User: The target is a bacterial antirepressor protein ant N-terminal domain-containing protein.

Target sequence: MTTRAIMPIEQKAVLFYNDEILAVRMEDGSVFVPIRPIVERLGLNWSGQYSRIKRDPVLGKVQGVCVIQTPGGRQEALSIPLDYLSGFLFGINADRVKPEFREDVIRYQMECYKVLSEALTEGRLITDLTFDDLLQTADPGAVQAYQIAQAVMRLARNQILLESRLTGRIDDHEGRLVTLEAQLGDTGRNVTPDQASQLSQAVKAVAIELGKKSGRNEFGAIYGELYRKFGITSYKMLPARRFDEAMQFLTNWHESITGAVAPF

Starting minibinder: ETILELVDKVEKADSKEEKQKYLQKTMKEQAKLMKKYEDSDSKVLKYLFFITIEGLIFLANQFGMDADEFEEEFAELLQ

Backbone model:
């Protein structure tokens, strides 16, 4: 059992959701991810996350120190297997994340069911048998562990959804106030919070339909195209006078994918 | 078995204090289960345990517990 730094055979940027992250591939084919850059991007305390990784009953056993190439030369970097990255991120306290990344982290945590499903797919043989039948024949205790993991992740997902609904209510109240202010006479303003909510819902609808075709999460792609077309960096910054134009753009996009009337 | 009942109690509890209490109990029972299978080489079992741990830590954060202390206690139980 060694703690020596490992020289990977390959280093490259890989896509993890909507972000490029650094990954390294080992001689045995395993892929590791240096964690410090991710933690620092999110604005989290590295010393705290380092300690978390080291004391974690699983991460502490699967982490490794890898040599990576940086503009400043070769560096040793604490890394975890790519397969564990989603779970590591799930355990982050979103309240401690930089405000500009908090929505992204919360959205990521809302995908908790996908994280569990991906982990189960990678960690089991896929056959014609049901998953429960396979677990019963493969590993002692796996059925119990699966049921517990599923229950815990379902509860976690419900907490994320509850928090998301509370955030949406606050945004709705702010939107009603801004709408009243705009009705009192400021025609040059950005979209109201109600209009911003409608934009967000339209984007979600397009992303869902596009994702059915591509098999990927297309949320970032839809926002990116909206931002490029309207010259904005946030949908909340869309000028109110262009709101109808933006909704029509998303409606046309949705209809081009589905051939049906848009639900928004 | 008993872990599933505790998770259900966490969900159904009416206050953060009760949720914290049942979550703490859930963590202790989960540690016993993990210790029972500590010698297993199963990748599936190890990953299921990892996902469960991270889910419990997430819930500890959500319920206002000190997640670092929660995880440290978890690790000590598995020593």
């Amino acid at each position: 059992m060694t703690t020596r730094a490992i020289m990977p055979i390959e280093q490259k940027a890989v896509l993890f959701y909507n972000d490029e992250i650094l990954a390294v591939r080992m001689e045995d084919g395993s892929v590791f991810v240096p964690i410090r850059p991710i933690v620092e991007r999110l604005g989290l305390n590295w010393s705290g996350q380092y300690s978390r990784i080291k004391r974690d009953p699983v991460l502490g056993k699967v982490q490794g120190v890898c040599v990576i190439q940086t503009p400043g030369g070769r560096q040793e970097a604490l890394s975890i297997p790519l397969d564990y990255l989603s779970g590591f991120l799930f355990g982050i306290n979103a309240d401690r994340v930089k405000p500009e990344f908090r929505e992204d982290v919360i959205r990521y945590q809302m995908e908790c069911y996908k994280v569990l499903s991906e982990a189960l797919t990678e960690g089991r043989l896929i056959t014609d048998l049901t998953f429960d039948d396979l677990l019963q024949t493969a590993d002692p205790g796996a059925v119990q562990a699966y049921q517990i993991a599923q229950a815990v992740m379902r509860l976690a997902r419900n907490q994320i959804l509850l928090e998301s609904r509370l955030t949406g209510r606050i945004d709705d109240h702010e939107g009603r106030l801004v709408t009243l202010e705009a009705q009192l006479g400021d025609t040059g303003r950005n979209v109201t919070p109600d209009q911003a909510s409608q934009l967000s819902q339209a984007v979600k609808a397009v992303a869902i339909e596009l994702g059915k075709k591509s098999g990927r999460n297309e949320f970032g792609a839809i926002y990116g195209e909206l931002y490029r077309k309207f010259g904005i960096t946030s949908y909340k910054m869309l000028p109110a006078r262009r709101f109808d134009e933006a909704m029509q753009f998303l409606t046309n996009w949705h209809e081009s994918i589905t051939g049906a009337v848009a639900p928004f | 078995e008993t872990i599933l009942e505790l998770v259900d109690k966490v969900e159904k509890a009416d206050s953060k204090e009760e949720k914290q209490k049942y979550l703490q109990k859930t963590m202790k029972e989960q540690a016993k289960l993990m210790k029972k299978y500590e010698d297993s080489d199963s990748k599936v079992l190890k990953y299921l345990f990892f996902i469960t741990i991270e889910g419990l830590i997430f819930l500890a954060n959500q319920f206002g517990m000190d997640a670092d202390e929660f995880e440290e206690e978890f690790a000590e139980l598995l020593q």

Model: All structures and binding changes here are computed predictions rather than measurements.

User: What does T52I do to the binder?

Model: T52I comes out ahead of the start in the prediction and becomes the incumbent. On binder helix 3, threonine only grazes a nonpolar target patch, whereas isoleucine rests against its A145, I148 and A149. A larger side chain without a hydroxyl probably suits this surface, although binder Y47 loses its hydrogen bond to the target's D83 backbone.

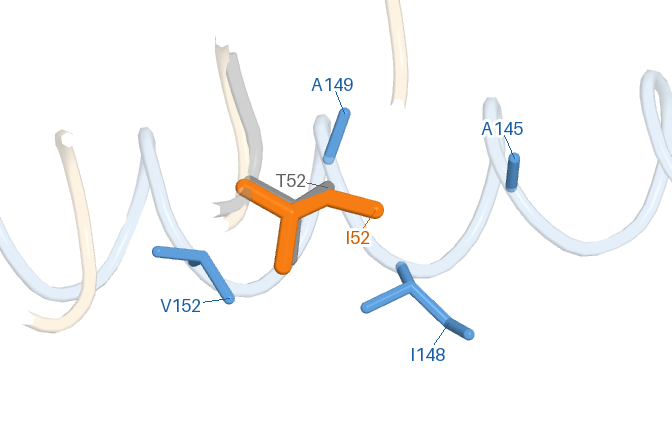
T52I, with the old side chain gray, the new one orange, and target A145, I148, A149 and V152 blue. Throughout, dashed lines are the polar contacts of just the one model drawn; the text follows the consensus of the predictions, so the two can differ.

User: How about F58W + A75V?

Model: This variant is inferior to the incumbent by the score. On helix 3, tryptophan keeps phenylalanine's contacts with target F90, A156 and I160 and adds Q159. Position 75, on helix 4, only skims target R55 and P57 either way. Elsewhere, binder Y37 loses a hydrogen bond to the target's G141 backbone, and binder D68 a salt bridge to target R55. Those losses may matter, but neither mutation can be blamed individually.

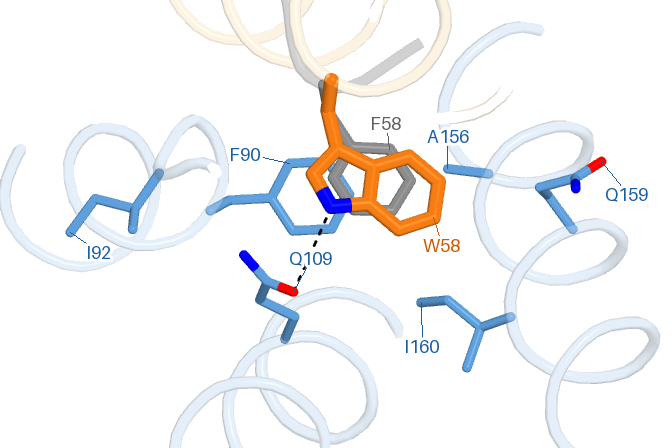
F58W beside target F90, A156, Q159 and I160.

User: What happens with K46Y + L59Y?

Model: The pair is expected to be a far weaker binder and is dropped. Both sit on helix 3, where position 46 hardly reaches the target before or after. Binder L59 lies against target L155; tyrosine also reaches A156 and Q159 and hydrogen bonds to the target backbone, while binder L56 loses target V152. The bulky ring may disturb the fit despite its added contacts.

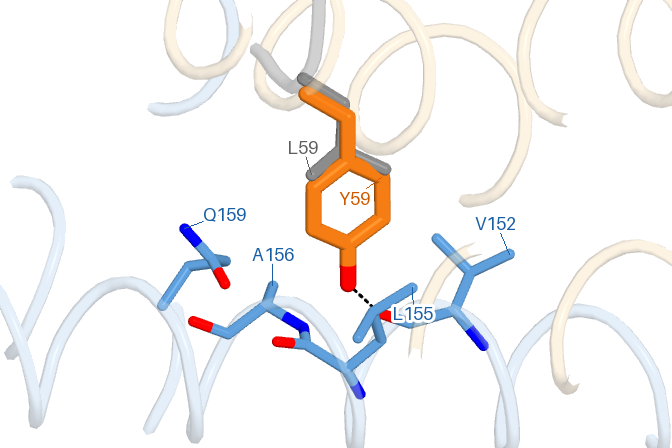
L59Y with target V152, L155, A156 and Q159.

User: And Y47W + Q62N?

Model: It comes out behind in the prediction, so the incumbent stays. On helix 3, Y47 leans on target Y84, whereas tryptophan meets target L116, L120, L125 and I126 instead. Further along, asparagine turns glutamine's faint contacts into packing with target Q159 and a hydrogen bond to E163. Leaving Y84 may be costly, but the contacts give no clear explanation.

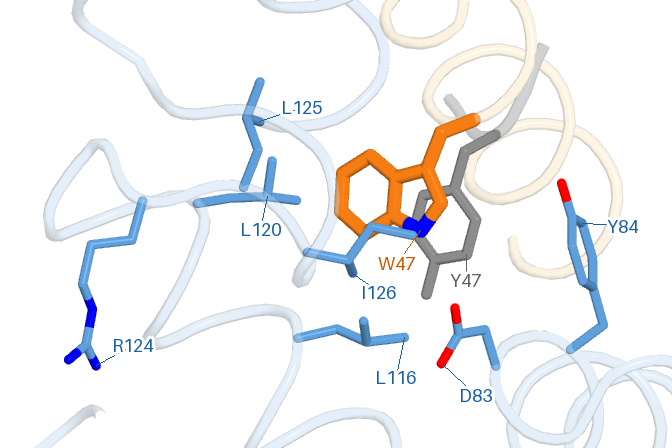
Y47W among target Y84, L116, L120, L125 and I126.

User: How does S42H + Y47I fare?

Model: By the score it is inferior, and it is set aside. Loop residue 42 trades a glancing contact with target D139 for packing against T137. Isoleucine at 47 scarcely reaches target Y84, and binder E11 loses its hydrogen bond to target N158. Lost aromatic packing is a plausible cause, though it is not isolated here.

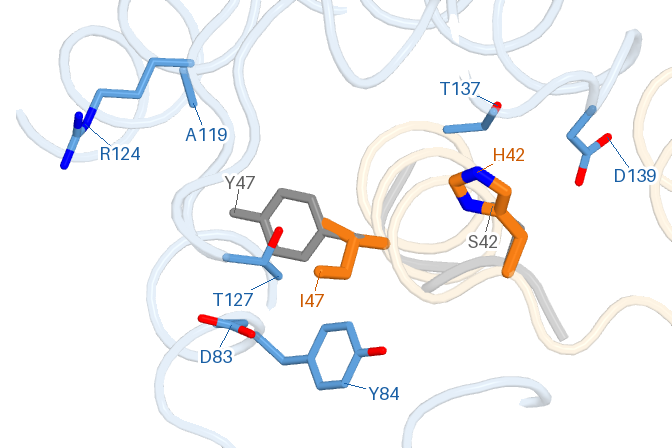
S42H + Y47I with target Y84, T127, T137 and D139.

User: What about I3V + L4K?

Model: A weaker binder is expected, so neither is kept. On helix 1, valine preserves isoleucine's contact with target I148. Binder L4 nestles against target Q147 and I148, but lysine only brushes the surface. Binder D8 and E11 gain salt bridges to target R154, which apparently cannot offset the lost packing and the hydrogen bonds lost by binder E11 and Y37.

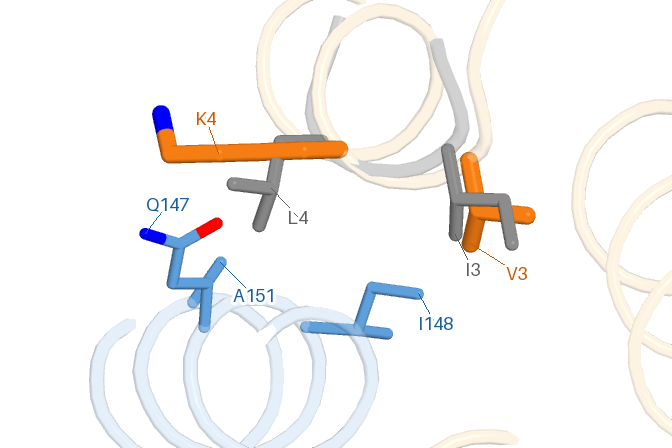
I3V + L4K near target Q147, I148 and A151.

User: What comes of V7I + E11L?

Model: The prediction puts it about level with the incumbent, which stays. These helix 1 positions keep their target partners, A151 for 7 and L155 for 11. Leucine cannot make glutamate's hydrogen bond to target N158, while binder S42 gains one to target D139, so the changes may cancel.

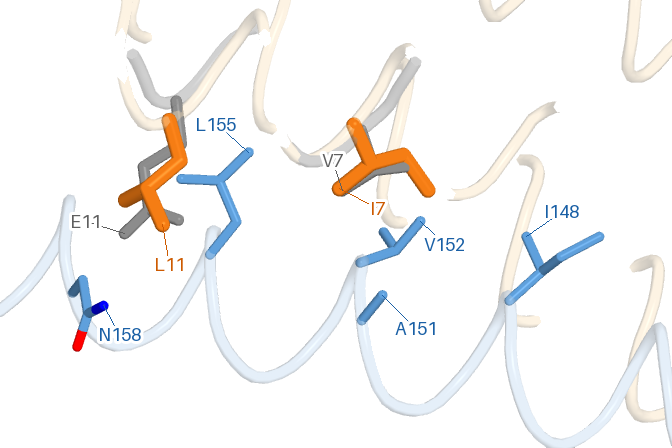
V7I + E11L beside target A151, L155 and N158.

User: How does E54Q + Q62R compare?

Model: It is superior by the score and becomes the incumbent, retaining T52I. On helix 3, E54 forms a salt bridge with target R52 but sits near the negative D56. Neutral glutamine hydrogen bonds to both, presumably relieving repulsion. At 62, arginine replaces marginal contacts with salt bridges to target D95 and E163 and packing against Q159. Either mutation, or both, could supply the gain.

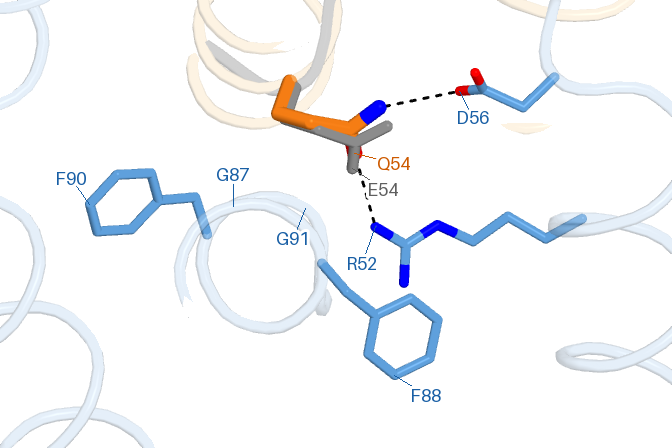
E54Q with target R52, D56 and G87.

User: And Q54R?

Model: Q54R falls behind in the prediction, so glutamine remains. Arginine forms a salt bridge with target D56 but gives up the hydrogen bond to R52 and the packing against G87. Binder Y47 and F50 also lose contacts. With both charges present, this site seems to prefer a neutral amide that can donate and accept hydrogen bonds.

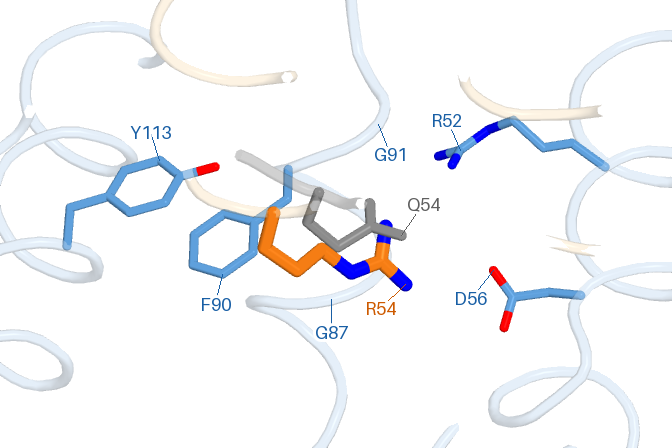
Q54R near target R52, D56 and G87.

User: What does K46S + F58W do?

Model: This variant is expected to be a stronger binder and takes over as the incumbent. Serine, like lysine, only grazes target V58 and Y84. Tryptophan keeps target A156, Q159 and I160 and exchanges Y113 for F90 and M110, perhaps filling this largely nonpolar site more fully. Binder F50 gains target F88, while binder R62 loses its bridge to target D95. Since F58W + A75V falls behind on an earlier incumbent, the companion mutation or the background seems to matter, and tryptophan cannot take sole credit.

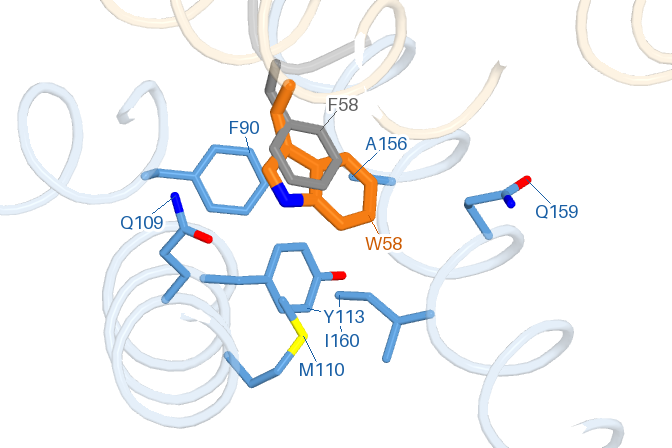
F58W among target F90, M110, Y113, A156, Q159 and I160.

User: How about F49I + D68M?

Model: The score rates it inferior, leaving the incumbent unchanged. On helix 3, isoleucine loses phenylalanine's contact with target A145. On helix 4, D68 has a hydrogen bond to target N93 and a salt bridge to R96, and uncharged methionine keeps neither. Binder N61 also loses its hydrogen bonds to target N93 and D95, so both packing and polar losses may contribute.

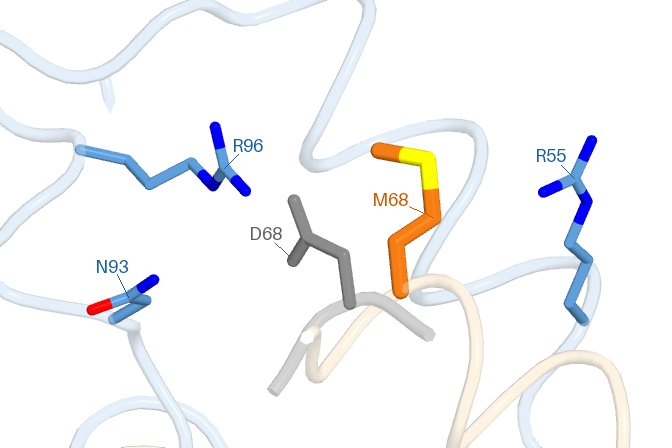
D68M with target R55, N93 and R96.

User: What happens with L48S?

Model: L48S is expected to bind more weakly and is discarded. This helix 3 leucine covers target A142, A145 and Y146, while serine holds only A145. A small polar side chain probably leaves that hydrophobic patch underfilled.

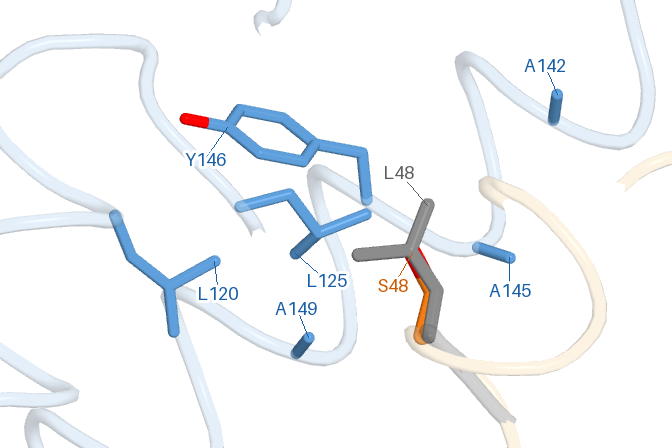
L48S beside target A142, A145 and Y146.

User: And F50V + A75V?

Model: It comes out far behind in the prediction and is not kept. On helix 3, F50 sits among target V58, L59, Y84, G87 and F88; the shorter valine no longer reaches F88. Position 75 remains peripheral, and binder N61 and D68 lose hydrogen bonds. Removing the ring may hurt, but both variants containing A75V fall behind, so that mutation may contribute too.

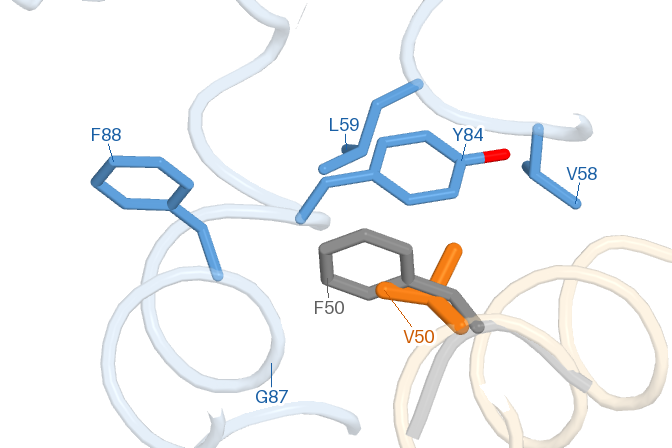
F50V, with the old binder overlaid on the new pose, among target V58, L59, Y84, G87 and F88.

User: How does F50T + L59A fare?

Model: It is inferior by the score, and the incumbent stands. Threonine at 50 loses target V58 and F88, while alanine at 59 hardly reaches leucine's partner, target L155. Binder W58 also loses target F90. Shrinking these hydrophobic side chains likely loosens the fit, though their effects cannot be separated.

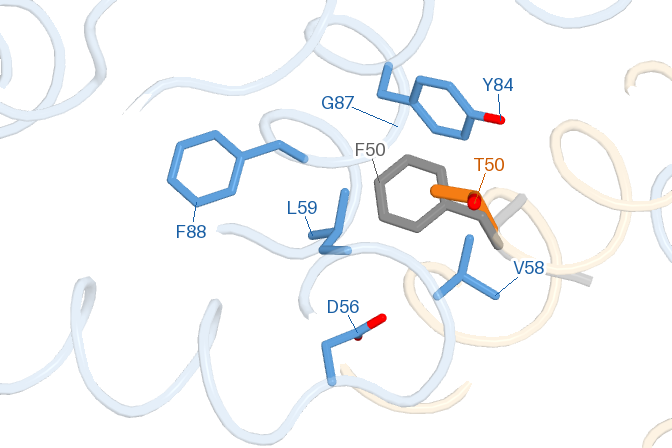
F50T with target V58, L59, Y84, G87 and F88.

User: Which design is best overall, and what does this target want?

Model: The best carries K46S + T52I + E54Q + F58W + Q62R. It comes out far ahead of the start in the prediction, with a confidently modelled interface.

Final sequence: ETILELVDKVEKADSKEEKQKYLQKTMKEQAKLMKKYEDSDSKVLSYLFFIIIQGLIWLANRFGMDADEFEEEFAELLQ

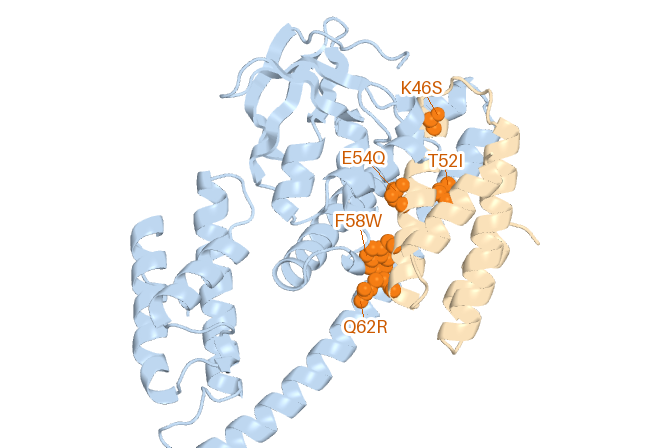
The final complex, with the target pale blue, the binder pale orange and side chains differing from the start as orange spheres.

The predictions favor a substantial hydrophobic face on binder helix 3. Single mutations support L48 and I52 against the target patch around A145. Paired mutations suggest, less firmly, aromatics at binder 47, 50 and 58, facing target Y84, F88 and F90 respectively, and leucines at binder 4 and 59.

At polar sites, they favor neutral glutamine at binder 54, between target R52 and D56, and are consistent with binder R62 facing target E163 and binder D68 facing target N93 and R96. They argue against either charge at 54 and small polar residues at 48 or 52, and more tentatively against shrinking F50, lysine at 4, and tyrosine or alanine at 59.